Changing a minibinder against a Pedobacter AraC family regulator

The binder covers a surface of helices and loops on a putative AraC family transcriptional regulator from Pedobacter sp. BAL39. Aromatic and aliphatic side chains lie at its center, with polar and charged ones around the rim. The structures here are predicted, and every shift in binding is a computer model's assessment, not a measurement.

Target, possibly one domain of the protein: MEMRNIKMERLNLIIHNSANTAPNRIFNLFSTLLEKQFPVEDHTQPIELRSPSEFASRLNIHVNHLNRTLKTIAQKTTSQLINERILREAKSLLRHTDWSVATISFVLGFSELTNFHTFFKKHTNWSPVRFRHSFSS

Starting minibinder, 88 residues: MSLDNGEMTPEERAAFERLEEILRRLSIRRLEELLAVVKRLIRASKGEPPPDELIMVHFTVMKVLREARRRRRRRRGGGSRRRRRRRR

A model of the two together, with the target as the first chain:
């Protein structure tokens, strides 16, 4: 039995078991929608889904239902899960691309450049420019 | 280049403030049309990231459009309440 085939079968079983309940189905669909947008490779196209309301609308459920489900399963609000993923991508783009802070803010779906600066400094204690320069020589 | 916190220079800030003033005179429909043009220009930036000025124009149009939509929503809500009182 090949190791690759065993890993794929395990992944399929995990997916099926997670989809057996309505809350687990919602969590899996949310996670799939969120992760599908990443990594960001196209500097011309912002991510499609940014706010909890946009995710809830795509899932055809009320935003309060989505938030309660994610709090139950992941112990985090919808905003917390989205923001954690956005922050991880922001750090990756700052480290691995030469894209300007404005371009990064745009592709990550921020409505204003200052909102991205505030967001990034709140979660890292660094400005985006300063964070980038900590890796360059 | 400006300070490492990513702040605009005073000249850049003044330019975008003037842009905001101009944009506030436009209807929501014209702002939506402008936003569509700006997005199309950004998508046409093959091989290179778009100029920062174009990205900042996008943010500025979005800001003004959001403000205008907020004002329209408040005006409709307030108008509805006043009309209901007058009918009584």
């Amino acid at each position: 039995m090949e190791m690759r085939n065993i890993k794929m079968e395990r992944l399929n079983l995990i997916i099926h078991n997670s989809a057996n309940t309505a809350p687990n189905r919602i969590f899996n669909l949310f996670s799939t929608l969120l992760e599908k947008q990443f990594p960001v490779e196209d500097h011309t196209q912002p991510i499609e889904l940014r706010s909890p309301s946009e995710f809830a609308s795509r899932l055809n459920i009320h935003v309060n239902h989505l938030n309660r489900t994610l709090k139950t399963i992941a112990q985090k609000t919808t905003s917390q899960l989205i923001n954690e993923r956005i922050l991880r991508e922001a750090k990756s783009l700052l480290r691995h691309t030469d894209w300007s802070v404005a371009t990064i803010s745009f592709v990550l779906g921020f409505s204003e450049l200052t909102n991205f600066h505030t967001f990034f400094k709140k979660h890292t204690n660094w400005s985006p420019v300063r964070f980038r320069h900590s890796f360059s020589s | 280049m400006s300070l490492d916190n990513g702040e605009m220079t005073p000249e850049e800030r003044a330019a975008f403030e003037r842009l905001e003033e101009i944009l506030r005179r436009l209807s929501i429909r014209r702002l939506e049309e402008l936003l569509a043009v700006v997005k199309r220009l950004i998508r046409a930036s093959k091989g290179e990231p778009p100029p920062d000025e174009l990205i900042m124009v996008h943010f500025t149009v979005m800001k003004v459009l959001r403000e205008a939509r907020r004002r329209r929503r408040r005006r409709r809500g307030g108008g509805s309440r006043r009309r209901r009182r007058r009918r009584r």

Binder helix 2 and the following loop sit against target H43 and T44, while helix 3 crosses the target's surface from S100 to L113. Each mutant is compared with the parent, the best design so far, which stays in place unless a mutant outranks it. Residues belong to the binder unless assigned to the target.

The first mutant combines D4Q and F59L. D4, in the N-terminal loop, grazes target V129, and F59, on helix 3, nestles among target S105, F106, S111, E112 and L113. It ranks far lower, and the model cannot place it reliably. Leucine is hydrophobic but may fill that space less well than a flat ring.

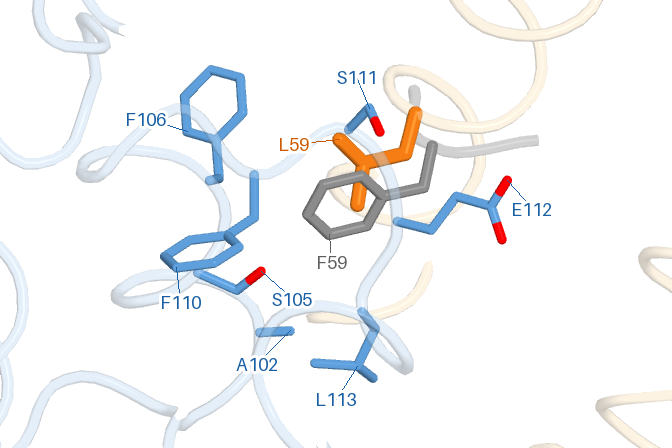
F59L beside target F106, S111 and L113, with the old side chain gray, the new one orange and target residues blue. Only one of the repeated predictions is pictured each time, with dashes for its possible hydrogen bonds; only those that persist from model to model count as bonds in the text.

Next come N5E, K39I and F59D. N5 brushes target H117, K39 on helix 2 has no lasting partner, and F59 sits in its pocket. The result ranks far lower, with no dependable binding geometry. Aspartate would put a negative charge in a partly hydrophobic site beside target E112, a plausible cause.

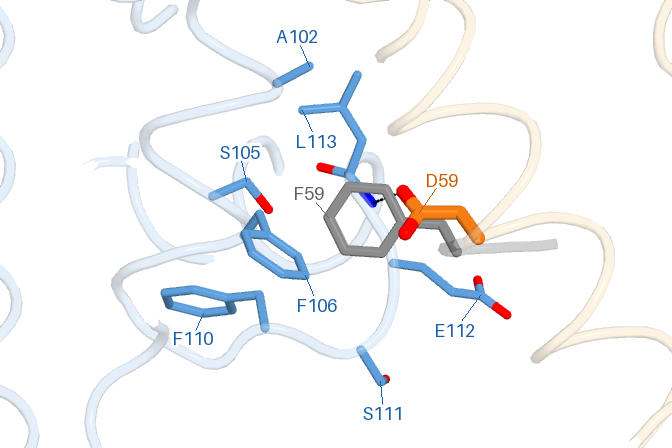
F59D with target F106, E112 and L113.

N5D, R43S and R66Y alter the light contact with target H117, a helix 2 arginine skimming target T44 and Q45, and a helix 3 salt bridge to target E112. This mutant falls far below the parent. D5 gains a backbone hydrogen bond to target H117 and meets target V129, and S43 hydrogen-bonds to target Q45. However, Y66 finds no partner and P49 leaves target H43. The lost charge pair may outweigh the new bonds.

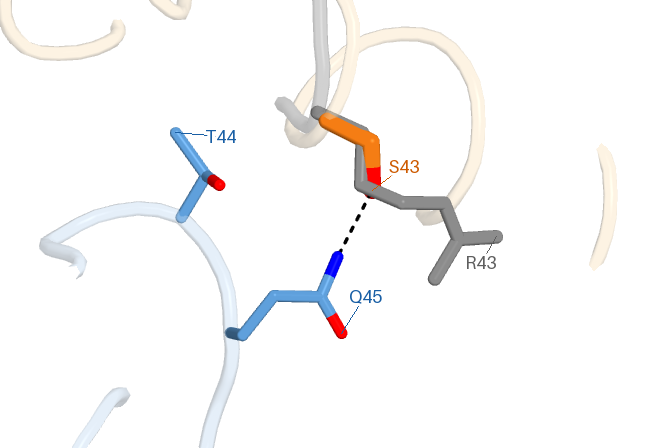
R43S with target T44 and Q45.

E48H changes a loop residue with a backbone hydrogen bond to target H43, and F59V changes the ring in the pocket. The pair ranks much lower, and its placement is uncertain. Valine's short branch probably cannot cover what the ring covers.

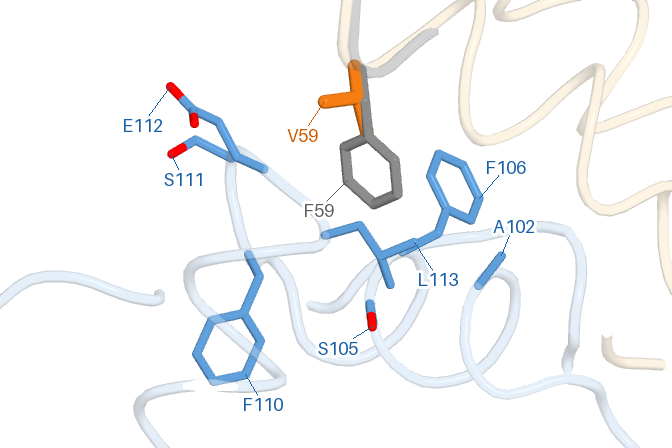
F59V, laid onto the earlier design's pose, with target S105, F106 and L113.

I42A and P49S replace a helix 2 isoleucine resting against target T44 and F106 and a loop proline against target H43. Together they rank far lower. A42 hardly reaches its neighbors, and S45 loses its backbone hydrogen bond to target H43. S49 makes such a bond instead, and P50 and I55 meet target T44 and T103 respectively, but these gains may not repay the missing hydrophobic bulk.

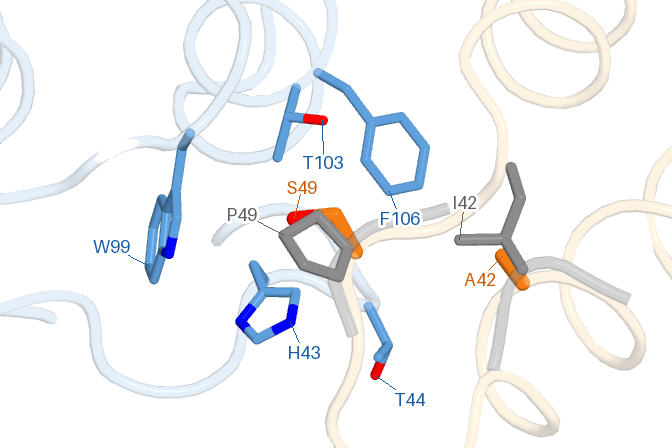
P49S and I42A with target H43, T44 and F106.

F59V now comes with K63R, at a helix 3 lysine that only brushes target E112. The ranking is far lower, and no trustworthy complex emerges. Since arginine keeps the charge, losing the ring is the likelier explanation.

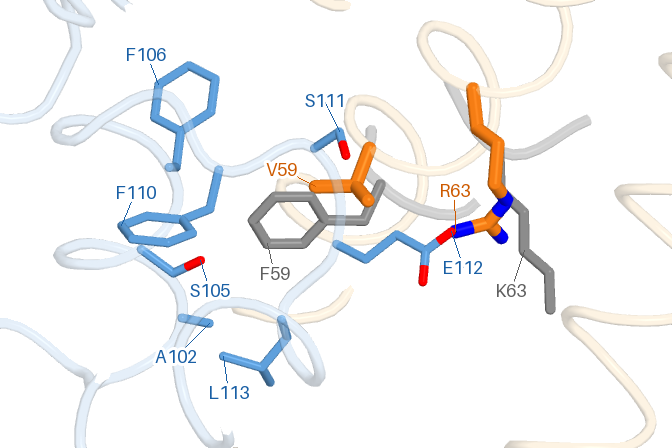
F59V and K63R with target F106, E112 and L113.

S45H changes a helix 2 residue with a backbone hydrogen bond to target H43, and H58Y changes a helix 3 residue lying against target F106. This mutant ranks higher and becomes the parent. Both contacts persist, while P50 eases away from target H43. Tyrosine may offer the target's phenylalanine a broader aromatic face, but neither change can be credited alone.

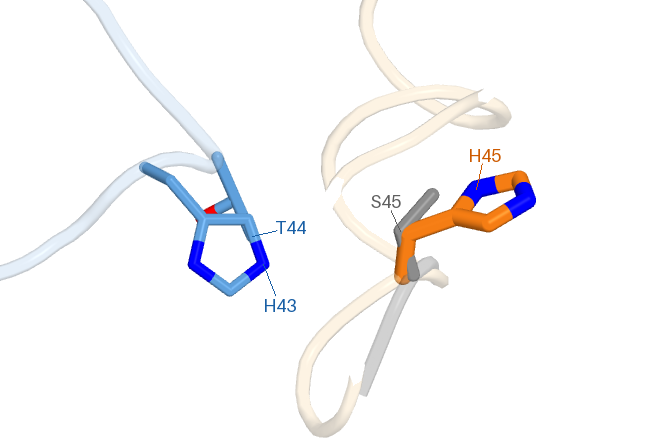
S45H with target H43 and T44.

In this parent D4 rests against target S100, and K63 still brushes target E112. With D4E and K63V, the mutant ranks about level and is set aside. The longer E4 forms a salt bridge with target R132, and V63 settles against target E112. New contacts at the rim, perhaps because water competes for it, need not improve predicted binding.

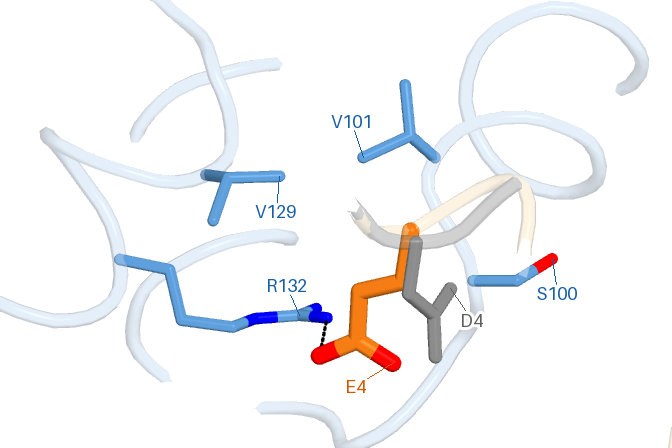
D4E with target S100 and R132.

R43K shortens an arginine now lying against target Q45, and F59L again replaces the pocket ring. They rank far lower. K43 only skims target T44 and Q45, although K63 moves against target E112. L59 keeps target S111 and L113 but lets go of target S105, F106 and E112, suggesting that leucine covers just one side of the pocket.

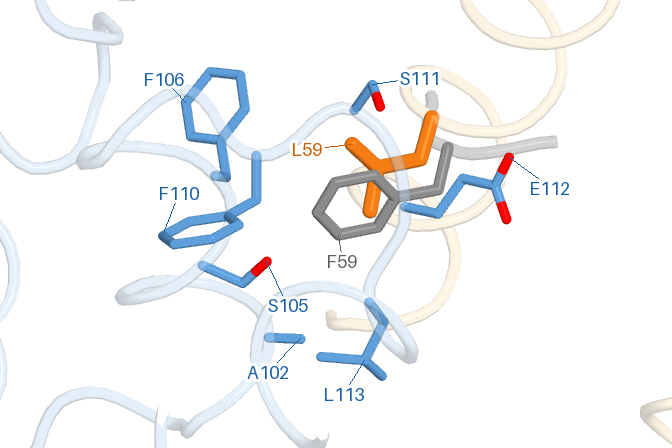
F59L with target F106, S111 and L113.

E7H and P50V both fall in loops, where E7 has no regular partner and P50 grazes target H43 and T103. The mutant ranks higher, so both changes carry forward. H7 remains unpaired, and V50 adds only a light touch on target T44. L3 gains target L113, I55 trades target F106 for T103, and P49 leaves target H43. The binder may seat differently, but the contacts give no clear explanation.

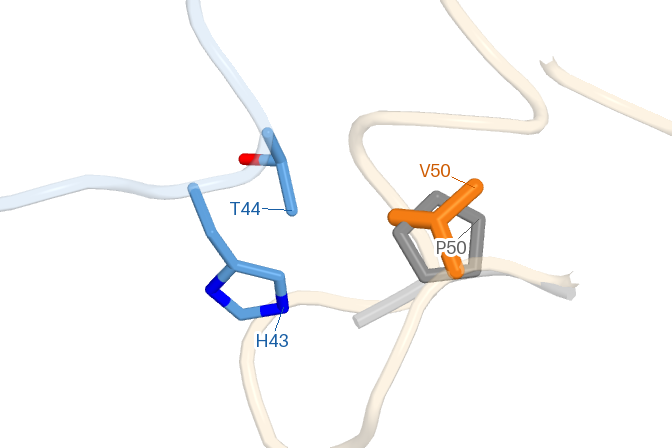
P50V with target H43 and T44.

I42T, K46L and F59V replace the isoleucine against target T44 and F106, a loop lysine now salt-bridged to target D42, and the pocket ring. This combination ranks far lower. T42 hydrogen-bonds to the target's T44 backbone and Q45 but loses target F106, L46 cannot form the salt bridge, and V59 retains only target F106, S111 and L113. Elsewhere D52, I55 and R66 lose target S100, A102 and E112 respectively, and E20 approaches the like charge of target E112. Helix 3 appears to lose its seating.

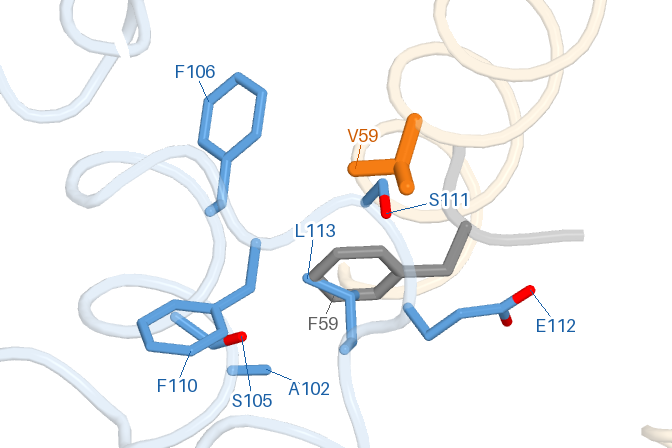
F59V with target F106, S111 and L113.

I42Q and F59W put a polar side chain where isoleucine meets target T44 and F106, and a larger ring in the pocket. The mutant lands far lower. W59 keeps the phenylalanine's partners and adds a hydrogen bond to the target's F110 backbone, while Q42 keeps only target F106. H45, K46 and M56 lose target H43, D42 and L113 respectively. The bulky ring may displace the binder, or glutamine may be responsible.

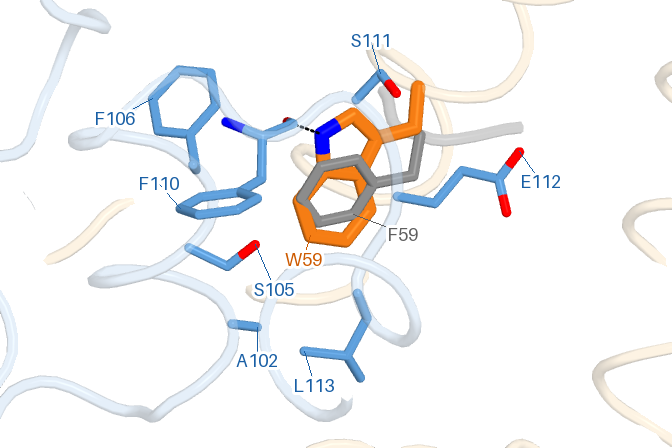
F59W with target F106, F110 and L113.

E48V and F59I revisit the backbone bond to target H43 and the pocket. The ranking again drops far below the parent's. V48 preserves the bond, which needs no particular side chain. I59 makes only glancing contact with target S111, E112 and L113, M56 loses target L113, and the R66 salt bridge breaks. Hydrophobicity without the ring's shape seems insufficient.

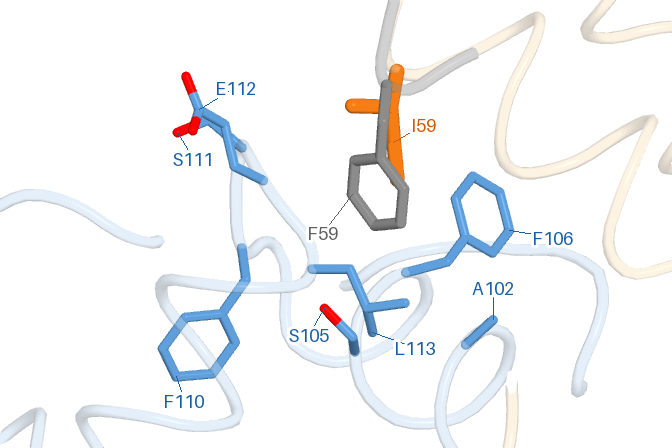
F59I with target S111, E112 and L113.

H45S and V50P restore starting residues where H45 has its backbone bond to target H43 and V50 grazes target H43, T44 and T103. This mutant ranks far lower. P50 rests against target H43, but S45 loses the bond and K46 loses its salt bridge. L3 leaves target L113, and I55 returns from target T103 to F106. Histidine and valine may together hold the loop in a favorable position.

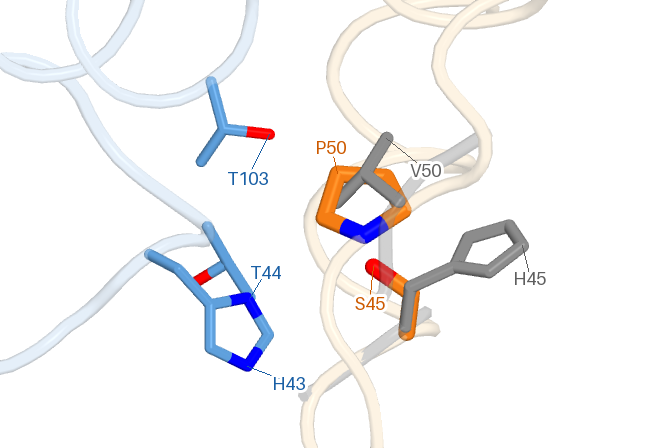
H45S and V50P with target H43, T44 and T103.

M8P, E12Q and M62E involve little direct contact: M8 in the N-terminal loop and E12 on helix 1 have no consistent partners, and M62 on helix 3 grazes target S111. The mutant ranks higher and takes over as parent. Q12 and E62 stay clear of the target, P8 brushes target L113, and H7 now rests against target H117, while L3 and D4 release target L113 and V101 respectively. Proline may stiffen the loop in a useful shape, though its contribution is not isolated.

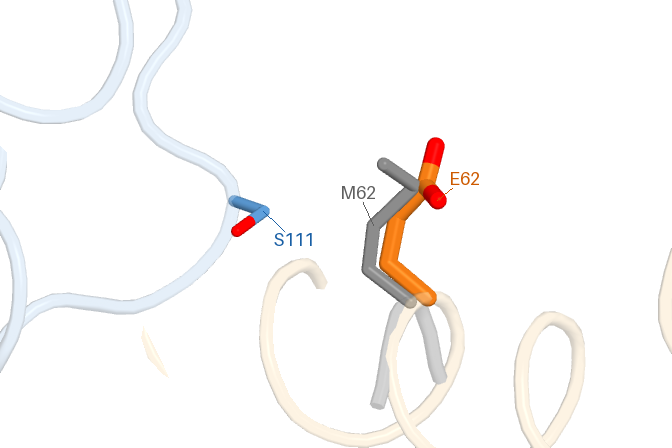
M62E with target S111.

V50P is paired with R66K, changing the valine near target H43, T44 and T103 and the arginine salt-bridged to target E112. They rank lower. P50 grazes only target H43 and T103, and K66 turns to hydrogen-bond with target S111. Lysine keeps the charge but may lack the reach and forked tip that let arginine engage the glutamate. The proline could also contribute.

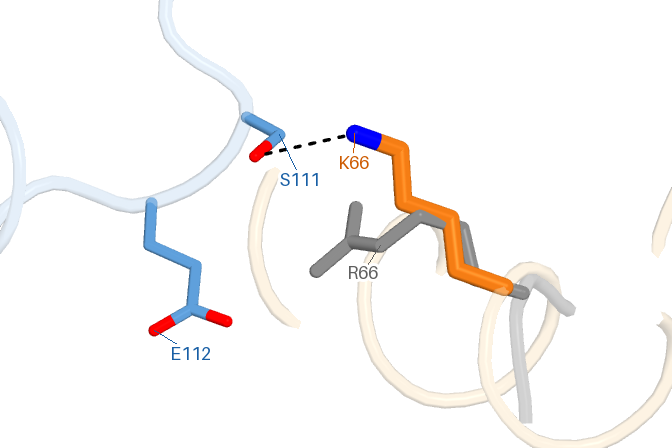
R66K with target S111 and E112.

G6T changes a loop glycine with a backbone hydrogen bond to target H117, and V50T changes the same lightly touching valine. The mutant ranks far lower. T6 keeps the bond and lies against target V101 and H117, but H7 loses its contact with target H117. T50 retains valine's light contacts. The loop may need glycine's flexibility, or position 50 may disfavor a hydroxyl.

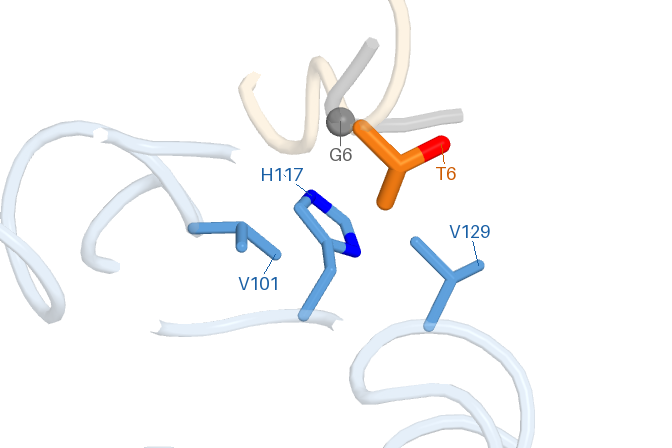
G6T with target V101, H117 and V129.

The best design carries E7H, M8P, E12Q, S45H, P50V, H58Y and M62E. It ranks far higher than the start, and its interface is predicted with confidence.

Final sequence: MSLDNGHPTPEQRAAFERLEEILRRLSIRRLEELLAVVKRLIRAHKGEPVPDELIMVYFTVEKVLREARRRRRRRRGGGSRRRRRRRR

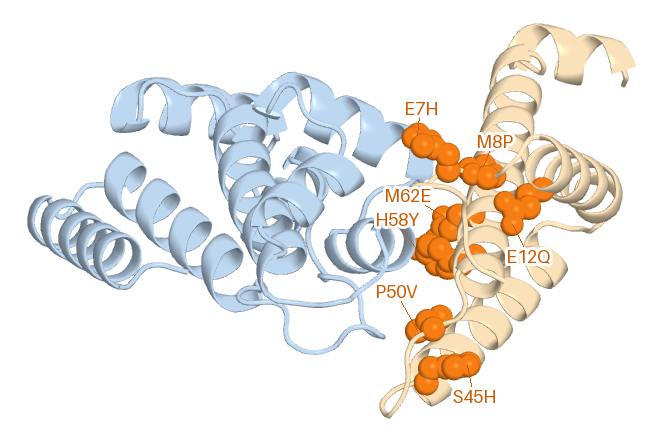
The final complex, with the target pale blue, the binder pale orange and side chains that differ from the start as orange spheres.

The predictions favor phenylalanine at binder position 59, filling the pocket between target S105, F106, S111, E112 and L113. Every mutant with an aliphatic, acidic or larger aromatic replacement ranks far lower, although each also carries another change. Around that ring they favor hydrophobic support: I42 against target T44 and F106, I55 against target A102, M56 against target L113, and Y58 against target F106.

At the rim, the favored design pairs R66 with target E112, K46 with target D42, and D52 with target S100. H45 and E48 make backbone bonds to target H43, with valine preferred nearby at position 50, and G6 and H7 hold target H117. Because changes come in groups, these preferences remain inferences. The predictions argue against smaller or polar residues at position 42, against replacing arginine at 66, and against trading close hydrophobic fit for extra hydrogen bonds.